Fitting a minibinder to the helical face of a DUF7674 protein

The surface this binder covered was mostly helical, with hydrophobic and aromatic side chains on either side of a charged stretch. It belonged to a DUF7674 domain-containing protein from Pseudomonadota, and the binder was a 64-residue miniprotein. All structures and binding effects here came from computation, with nothing measured.

The target sequence: MNQKAHRSQLIAAIKEKFPELRAEINQERGLLLYEVAVLIRFVQAKIDLGDRESVPVAYQLLNEFYMNGNLAVSSIIRDAVAEDLVLTQTKSLDRTWAFSLLPAALKAERKAWFEFMGYKPE

The starting binder: MSELQKKFLRGIRRLVFNYIVKGRFSKEELKERLKKFLNHNKDNEELKELVEEAREKVKEYFGD

Modelled complex:
């Protein structure tokens, strides 16, 4: 019987893939929303630096747990990707590549959320 | 509470979260985004009471 992924599996996967985040995540222990926010802030920094290696790795991890996580896990990832990532273009910063690399399921969730919130389409 | 009403409150919480936790935008920008969100949903009868309650809270918080 397949079981949906638990929050402890998500946190362990983040720490394994991005060991540099362990200390910061540990400071947020027991507060899944803030633990995931550590990863999202890291991804945002990598997007803004143009780190085309780290961003797809993080996206794959987020997508795997979005697709296979229990309700608590998938909902937090959905919210974080749909709302918290900044993918807009500015005069000095082109984030088009990062938007293009979003996994299809997460990109669809973000588009639906933007429509509901009344945000300008990306 | 209906699923639509829950989704509306989630929208409010996400805007506030982006201001308080993420530090993404100023207090004035939060006010503008809240007003846009409320206006976007103003014509939905199921959300009418929630929209009006939220408008009153925005007035209180921002000192109108």
């Amino acid at each position: 019987m397949n079981q949906k992924a638990h929050r402890s599996q998500l946190i362990a996967a983040i720490k394994e893939k991005f060991p540099e985040l362990r200390a910061e995540i540990n400071q947020e222990r027991g507060l899944l929303l803030y633990e995931v926010a550590v990863l999202i802030r890291f991804v945002q920094a990598k997007i803004d630096l143009g780190d085309r290696e780290s961003v797809p790795v993080a996206y794959q991890l987020l997508n795997e747990f979005y697709m296979n996580g229990n309700l608590a896990v998938s909902s937090i990832i959905r919210d974080a990707v749909a709302e918290d990532l900044v993918l807009t273009q500015t005069k000095s910063l082109d984030r088009t590549w990062a938007f293009s690399l979003l996994p299809a399921a997460l990109k669809a969730e973000r588009k639906a959320w933007f429509e509901f919130m009344g945000y300008k389409p990306e | 509470m209906s699923e639509l009403q829950k989704k509306f409150l989630r929208g409010i919480r996400r805007l506030v979260f982006n201001y308080i936790v993420k530090g993404r935008f100023s207090k004035e920008e939060l006010k503008e985004r809240l007003k846009k969100f409320l206006n976007h949903n103003k014509d939905n009868e199921e959300l009418k009471e929630l929209v009006e309650e939220a408008r009153e809270k925005v007035k209180e918080y921002f000192g109108d």

At the outset, the binder's first helix ran from the target's Trp113, Phe116 and Met117, past the acidic Asp79, Glu83 and Asp84, to Leu33 and Tyr34. Its second helix lay against target residues 115 to 118. Each round mutated the working design, meaning the best so far, and was compared with it.

The first round looked at histidine in place of the binder's Asn41, and the predicted call was much stronger binding. Asparagine had only grazed the target's Phe116. Histidine rested against that residue and hydrogen bonded to its backbone, as a flat, polar ring is well equipped to do. The mutation was carried forward.

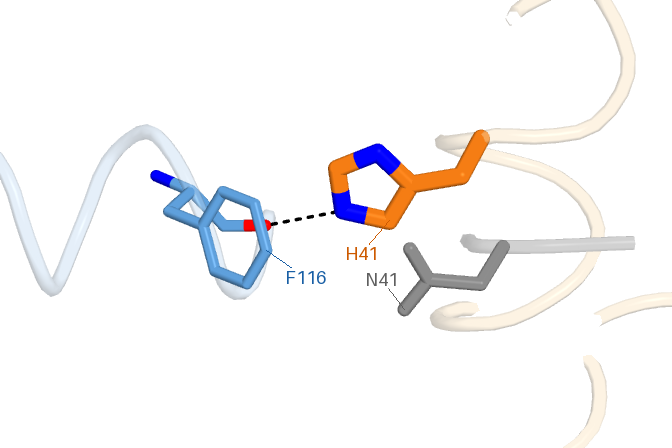
Histidine in place of Asn41 beside the target's Phe116, with the old side chain gray, the new one orange and target residues blue. Throughout, dashed lines are the polar contacts of just the one model drawn; the discussion ignores those that don't recur across predictions.

With threonine in place of the binder's His40, predicted binding went down. Histidine had hydrogen bonded to the backbone of the target's Glu115 and leaned on Gly118. Threonine, probably too short for that job, just brushed Phe116, and a salt bridge from the binder's Arg14 to Glu83 also disappeared. His40 stayed.

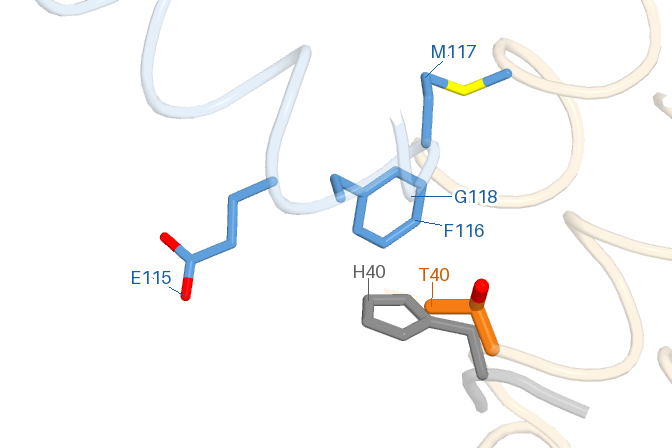
Threonine in place of His40, with the target's Glu115, Phe116, Met117 and Gly118.

A variant with phenylalanine in place of Lys22, aspartate in place of Asn39 and serine in place of Asn44 was a far better predicted binder than the working design. Lys22 had hardly reached the target's Asp84, whereas phenylalanine nestled against Ala37, Ile40, Arg41 and Asp84. The binder's Phe17 and Val21 gained contacts nearby, though Arg10 and Arg14 each lost one. Positions 39 and 44 had no steady contact before or after. Burial of the new ring was a plausible explanation, but no variant separated the three mutations. All were kept.

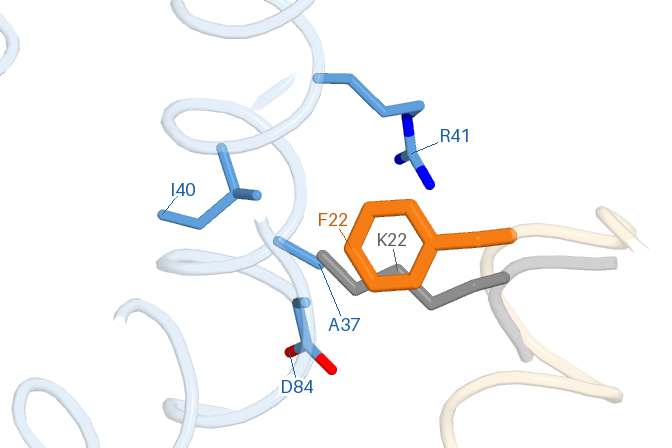
Phenylalanine in place of Lys22 among the target's Ala37, Ile40, Arg41 and Asp84, with the old binder laid onto the new pose.

Next came tyrosine in place of Phe25, in a binder loop, and the prediction was improved binding. Phenylalanine had made no lasting contact, and tyrosine only skimmed the target's Glu83. A hydroxyl may suit that polar neighborhood, but so faint a contact did not really explain the gain. Tyr25 joined the working design.

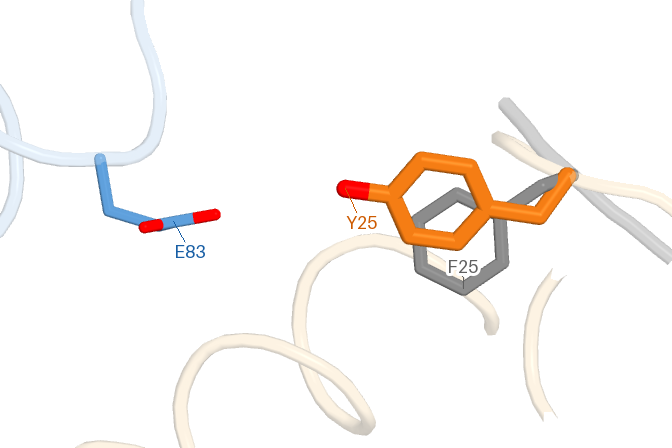
Tyrosine in place of Phe25 near the target's Glu83.

When the binder took lysine in place of Phe17, alanine in place of Asn18 and tryptophan in place of Phe22, modelled binding fell sharply. Lysine traded packing on the target's Leu33 and Tyr34 for a salt bridge with Asp84. Alanine lost the hydrogen bond that Asn18 by then made to Asp84, and tryptophan kept Arg41 and Asp84 but missed Ala37 and Ile40. The lost hydrophobic contact may have outweighed the new charge pair. The set was dropped.

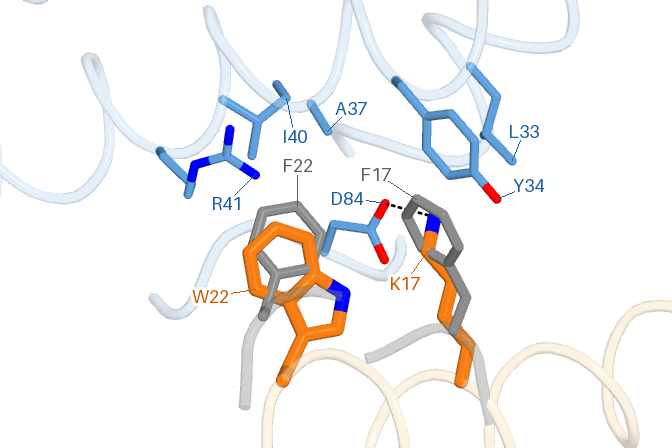
Tryptophan in place of Phe22 and lysine in place of Phe17, with the target's Leu33, Tyr34, Ala37, Ile40, Arg41 and Asp84.

The variant with aspartate in place of Asn18 alone was a far worse predicted binder. Aspartate resembles asparagine in shape but cannot donate a hydrogen bond to the target's Asp84, and its charge was probably unwelcome there. It merely grazed Tyr119, while the binder's Phe17 came away from Leu33 and Tyr34. Asn18 remained.

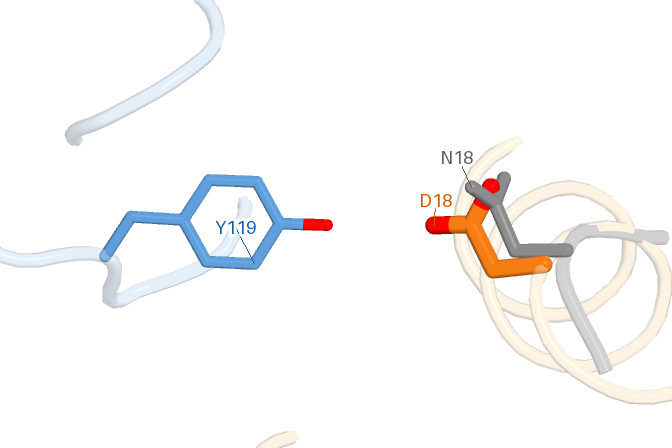
Aspartate in place of Asn18 near the target's Tyr119, with the old binder laid onto the new pose.

For leucine in place of Phe8, in the binder's first helix, the predicted call was little change. Leucine sat more firmly against the target's Phe116, but the binder's Leu4 lost its own contact with that ring, perhaps making an even trade. Phe8 was retained.

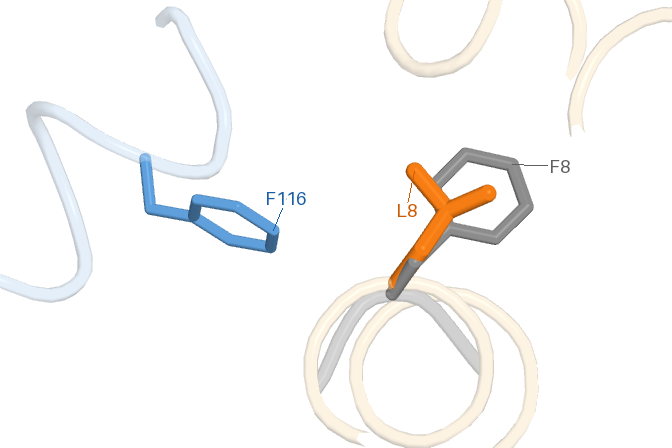
Leucine in place of Phe8 beside the target's Phe116.

With tyrosine in place of Phe37, in the binder's second helix, computed binding roughly stayed put. Both rings lay against the target's Phe116 and Met117, so the hydroxyl seemed to be tolerated. An extra hydrogen bond from the binder's His40 to the Phe116 backbone brought no clear benefit, and Phe37 stayed.

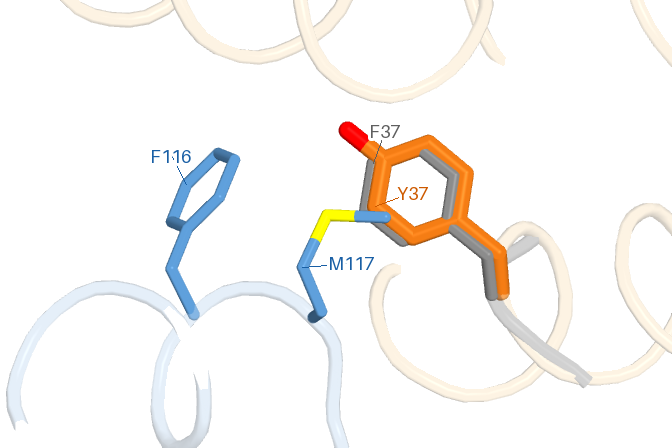
Tyrosine in place of Phe37 against the target's Phe116 and Met117.

Combining leucine in place of Phe17, histidine in place of Phe22 and tryptophan in place of Phe37 gave a much poorer predicted binder. The original rings had covered hydrophobic patches at both ends of the site. The variant could not be placed on the target reliably, so its contacts were unknown and no single mutation could be blamed. None was adopted.

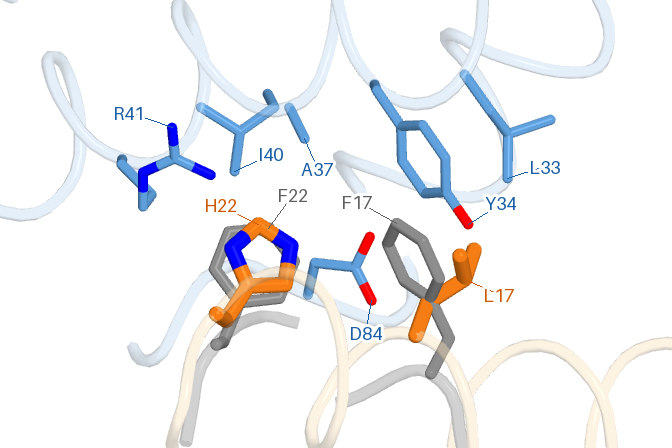
Histidine in place of Phe22 and leucine in place of Phe17, with the target's Leu33, Tyr34, Ala37, Ile40, Arg41 and Asp84.

Another round tried serine in place of Lys7, tyrosine in place of Arg14 and serine in place of His40, and the forecast was far weaker binding. Gone were the lysine lying on the target's Trp113 and Phe116, the arginine paired with Asp84, and the histidine bonded to the Glu115 backbone. Again no trustworthy binding position emerged, perhaps because so many anchors went at once. The set was discarded.

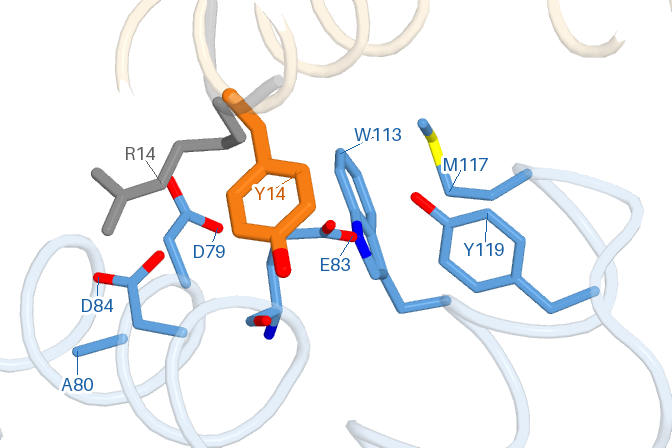
Tyrosine in place of Arg14 near the target's Asp79, Glu83, Asp84 and Trp113, with the variant laid onto the earlier design's pose.

With aspartate in place of the binder's Phe37, predicted binding dropped steeply. Aspartate kept contact with the target's Met117 and hydrogen bonded to Tyr119, but left Phe116. The binder's His40 and His41 lost their earlier backbone hydrogen bonds, although His40 found another. Since tyrosine had been tolerated, this hydrophobic spot seemed to prefer a ring to a small, charged group. Phe37 was kept.

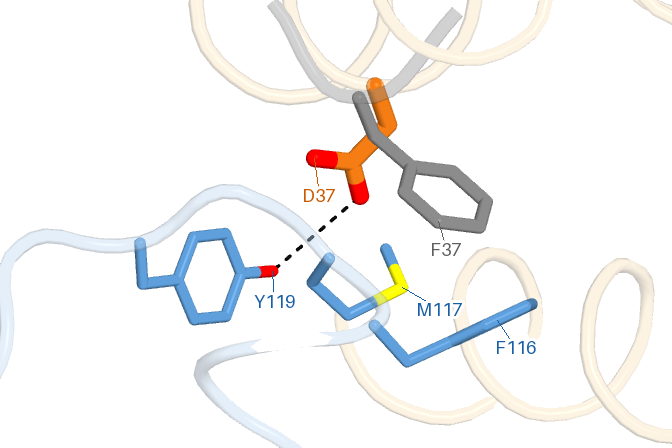
Aspartate in place of Phe37, with the target's Phe116, Met117 and Tyr119.

The variant with arginine in place of Asn18 was predicted to bind far worse than the working design. Arginine formed a salt bridge with the target's Glu83 but gave up the hydrogen bond to Asp84. With both charges now tried, the small neutral amide looked the better fit in these surroundings, and it stayed.

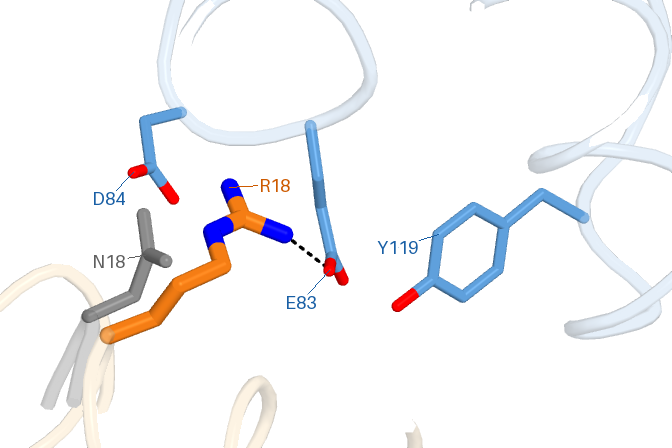
Arginine in place of Asn18, with the target's Glu83, Asp84 and Tyr119.

Methionine in place of the binder's Phe8 came next, with essentially no predicted effect. Old and new side chains both just brushed the target's Phe116. Together with the leucine result, this suggested an edge position indifferent among these hydrophobic residues. The working design was unchanged.

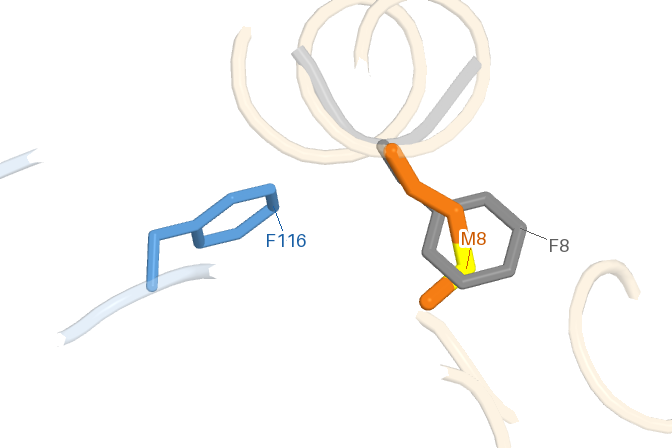
Methionine in place of Phe8 beside the target's Phe116.

When the binder's loop carried aspartate in place of Arg24, modelled binding went far down. Arginine had hydrogen bonded to the backbone of the target's Asp84 and rested on Val86. Aspartate held neither, and was possibly repelled by the acidic stretch. The binder shifted, and although its Arg10 and Arg14 gained salt bridges to Glu83, Phe17 left Leu33 and Tyr34. Arg24 remained.

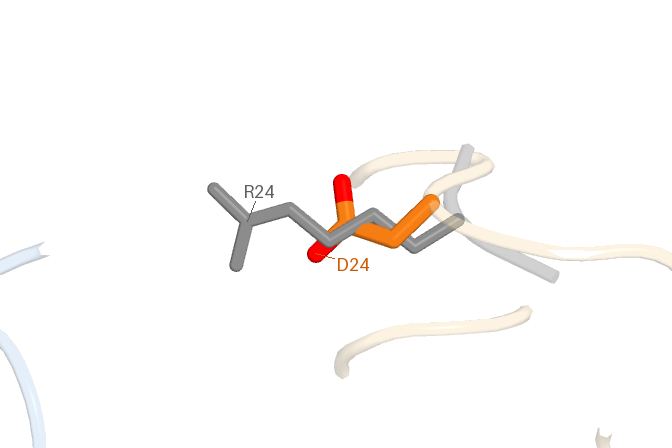
Aspartate in place of Arg24, with the old binder laid onto the new pose and no target residue close enough to draw.

A variant with arginine in place of Asn18, tyrosine in place of Val21 and serine in place of Arg24 was about as good a predicted binder as the working design. Arg18 again paired with the target's Glu83, now bonding to its backbone too, while Ser24 made no steady contact. Valine had touched Tyr34, and tyrosine added Ala37 and Arg41, with a hydrogen bond to the latter. Arg18 alone had been costly, so its companions apparently compensated, perhaps through that broader contact. The set was not carried forward.

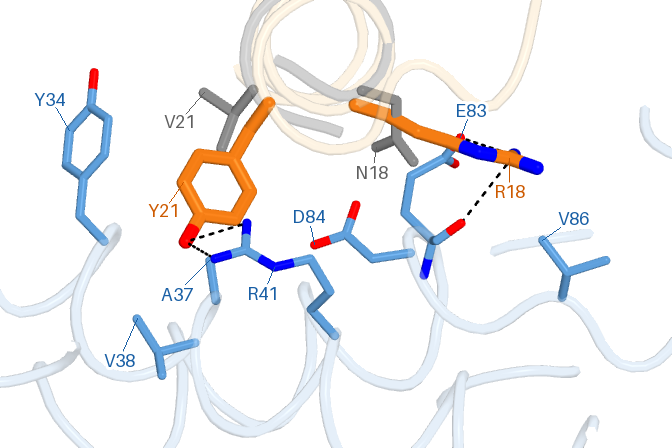
Tyrosine in place of Val21 and arginine in place of Asn18, with the target's Tyr34, Ala37, Arg41, Glu83 and Asp84.

For leucine in place of the binder's Gly11, the predicted call was much weaker binding. Glycine had lightly touched the target's Trp113 and Met117. Leucine pressed on both and on Phe116, but the binder's Lys7 lost Trp113. The added bulk may have kept the helix from settling close, and glycine stayed.

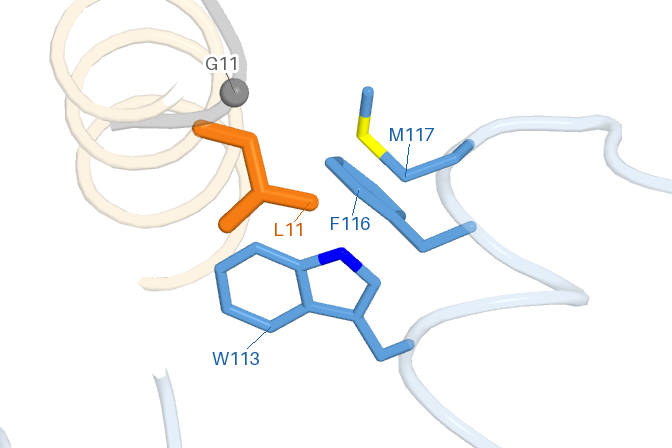
Leucine in place of Gly11 against the target's Trp113, Phe116 and Met117.

With tyrosine in place of the binder's Arg24, expected binding went down. Tyrosine preserved both the hydrogen bond to the target's Asp84 backbone and the packing on Val86, so contacts did not explain the decline. Losing a positive charge near acidic residues may have mattered, though serine had been tolerated alongside a new arginine at 18. Arg24 was kept.

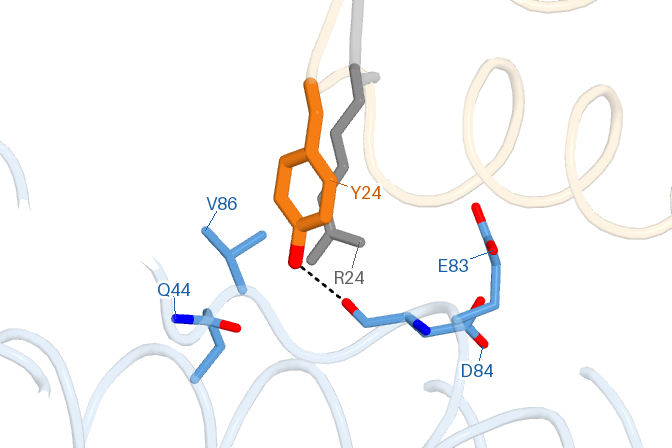
Tyrosine in place of Arg24, with the target's Gln44, Glu83, Asp84 and Val86.

The best design overall came from the fourth round and carried Phe22, Tyr25, Asp39, His41 and Ser44. It was predicted to bind far better than the starting binder, with a confidently modelled interface.

Its sequence: MSELQKKFLRGIRRLVFNYIVFGRYSKEELKERLKKFLDHHKDSEELKELVEEAREKVKEYFGD

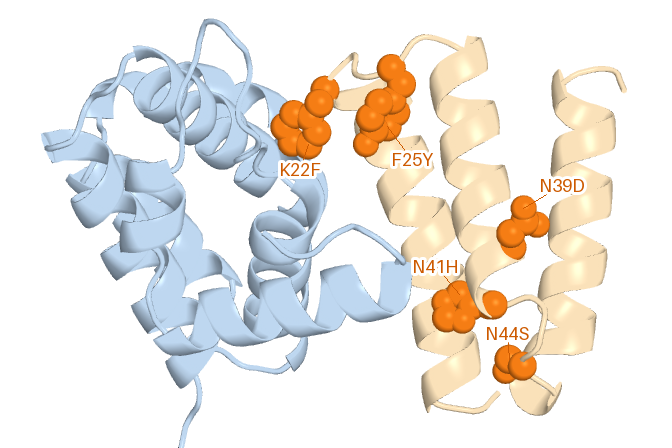
The final complex, with the target pale blue, the binder pale orange and side chains that differ from the start as orange spheres.

The predictions favored a binder that covered both hydrophobic ends of this site. Around the target's Phe116, that meant phenylalanine or tyrosine at binder position 37, histidines at 40 and 41 to reach the target's backbone, and glycine at 11. At the other end, the favored design laid Phe17 on the target's Leu33 and Tyr34 and Phe22 on Ala37 and Ile40, though neither position was tested alone.

Between those ends, the predictions favored the binder's Arg14, Asn18 and Arg24 facing the target's Asp84, with tyrosine at 25 nearby. They argued against aspartate at 18, 24 or 37, arginine at 18 by itself, threonine at 40 and leucine's bulk at 11, and they gave no reason to trade an existing fit for a new salt bridge.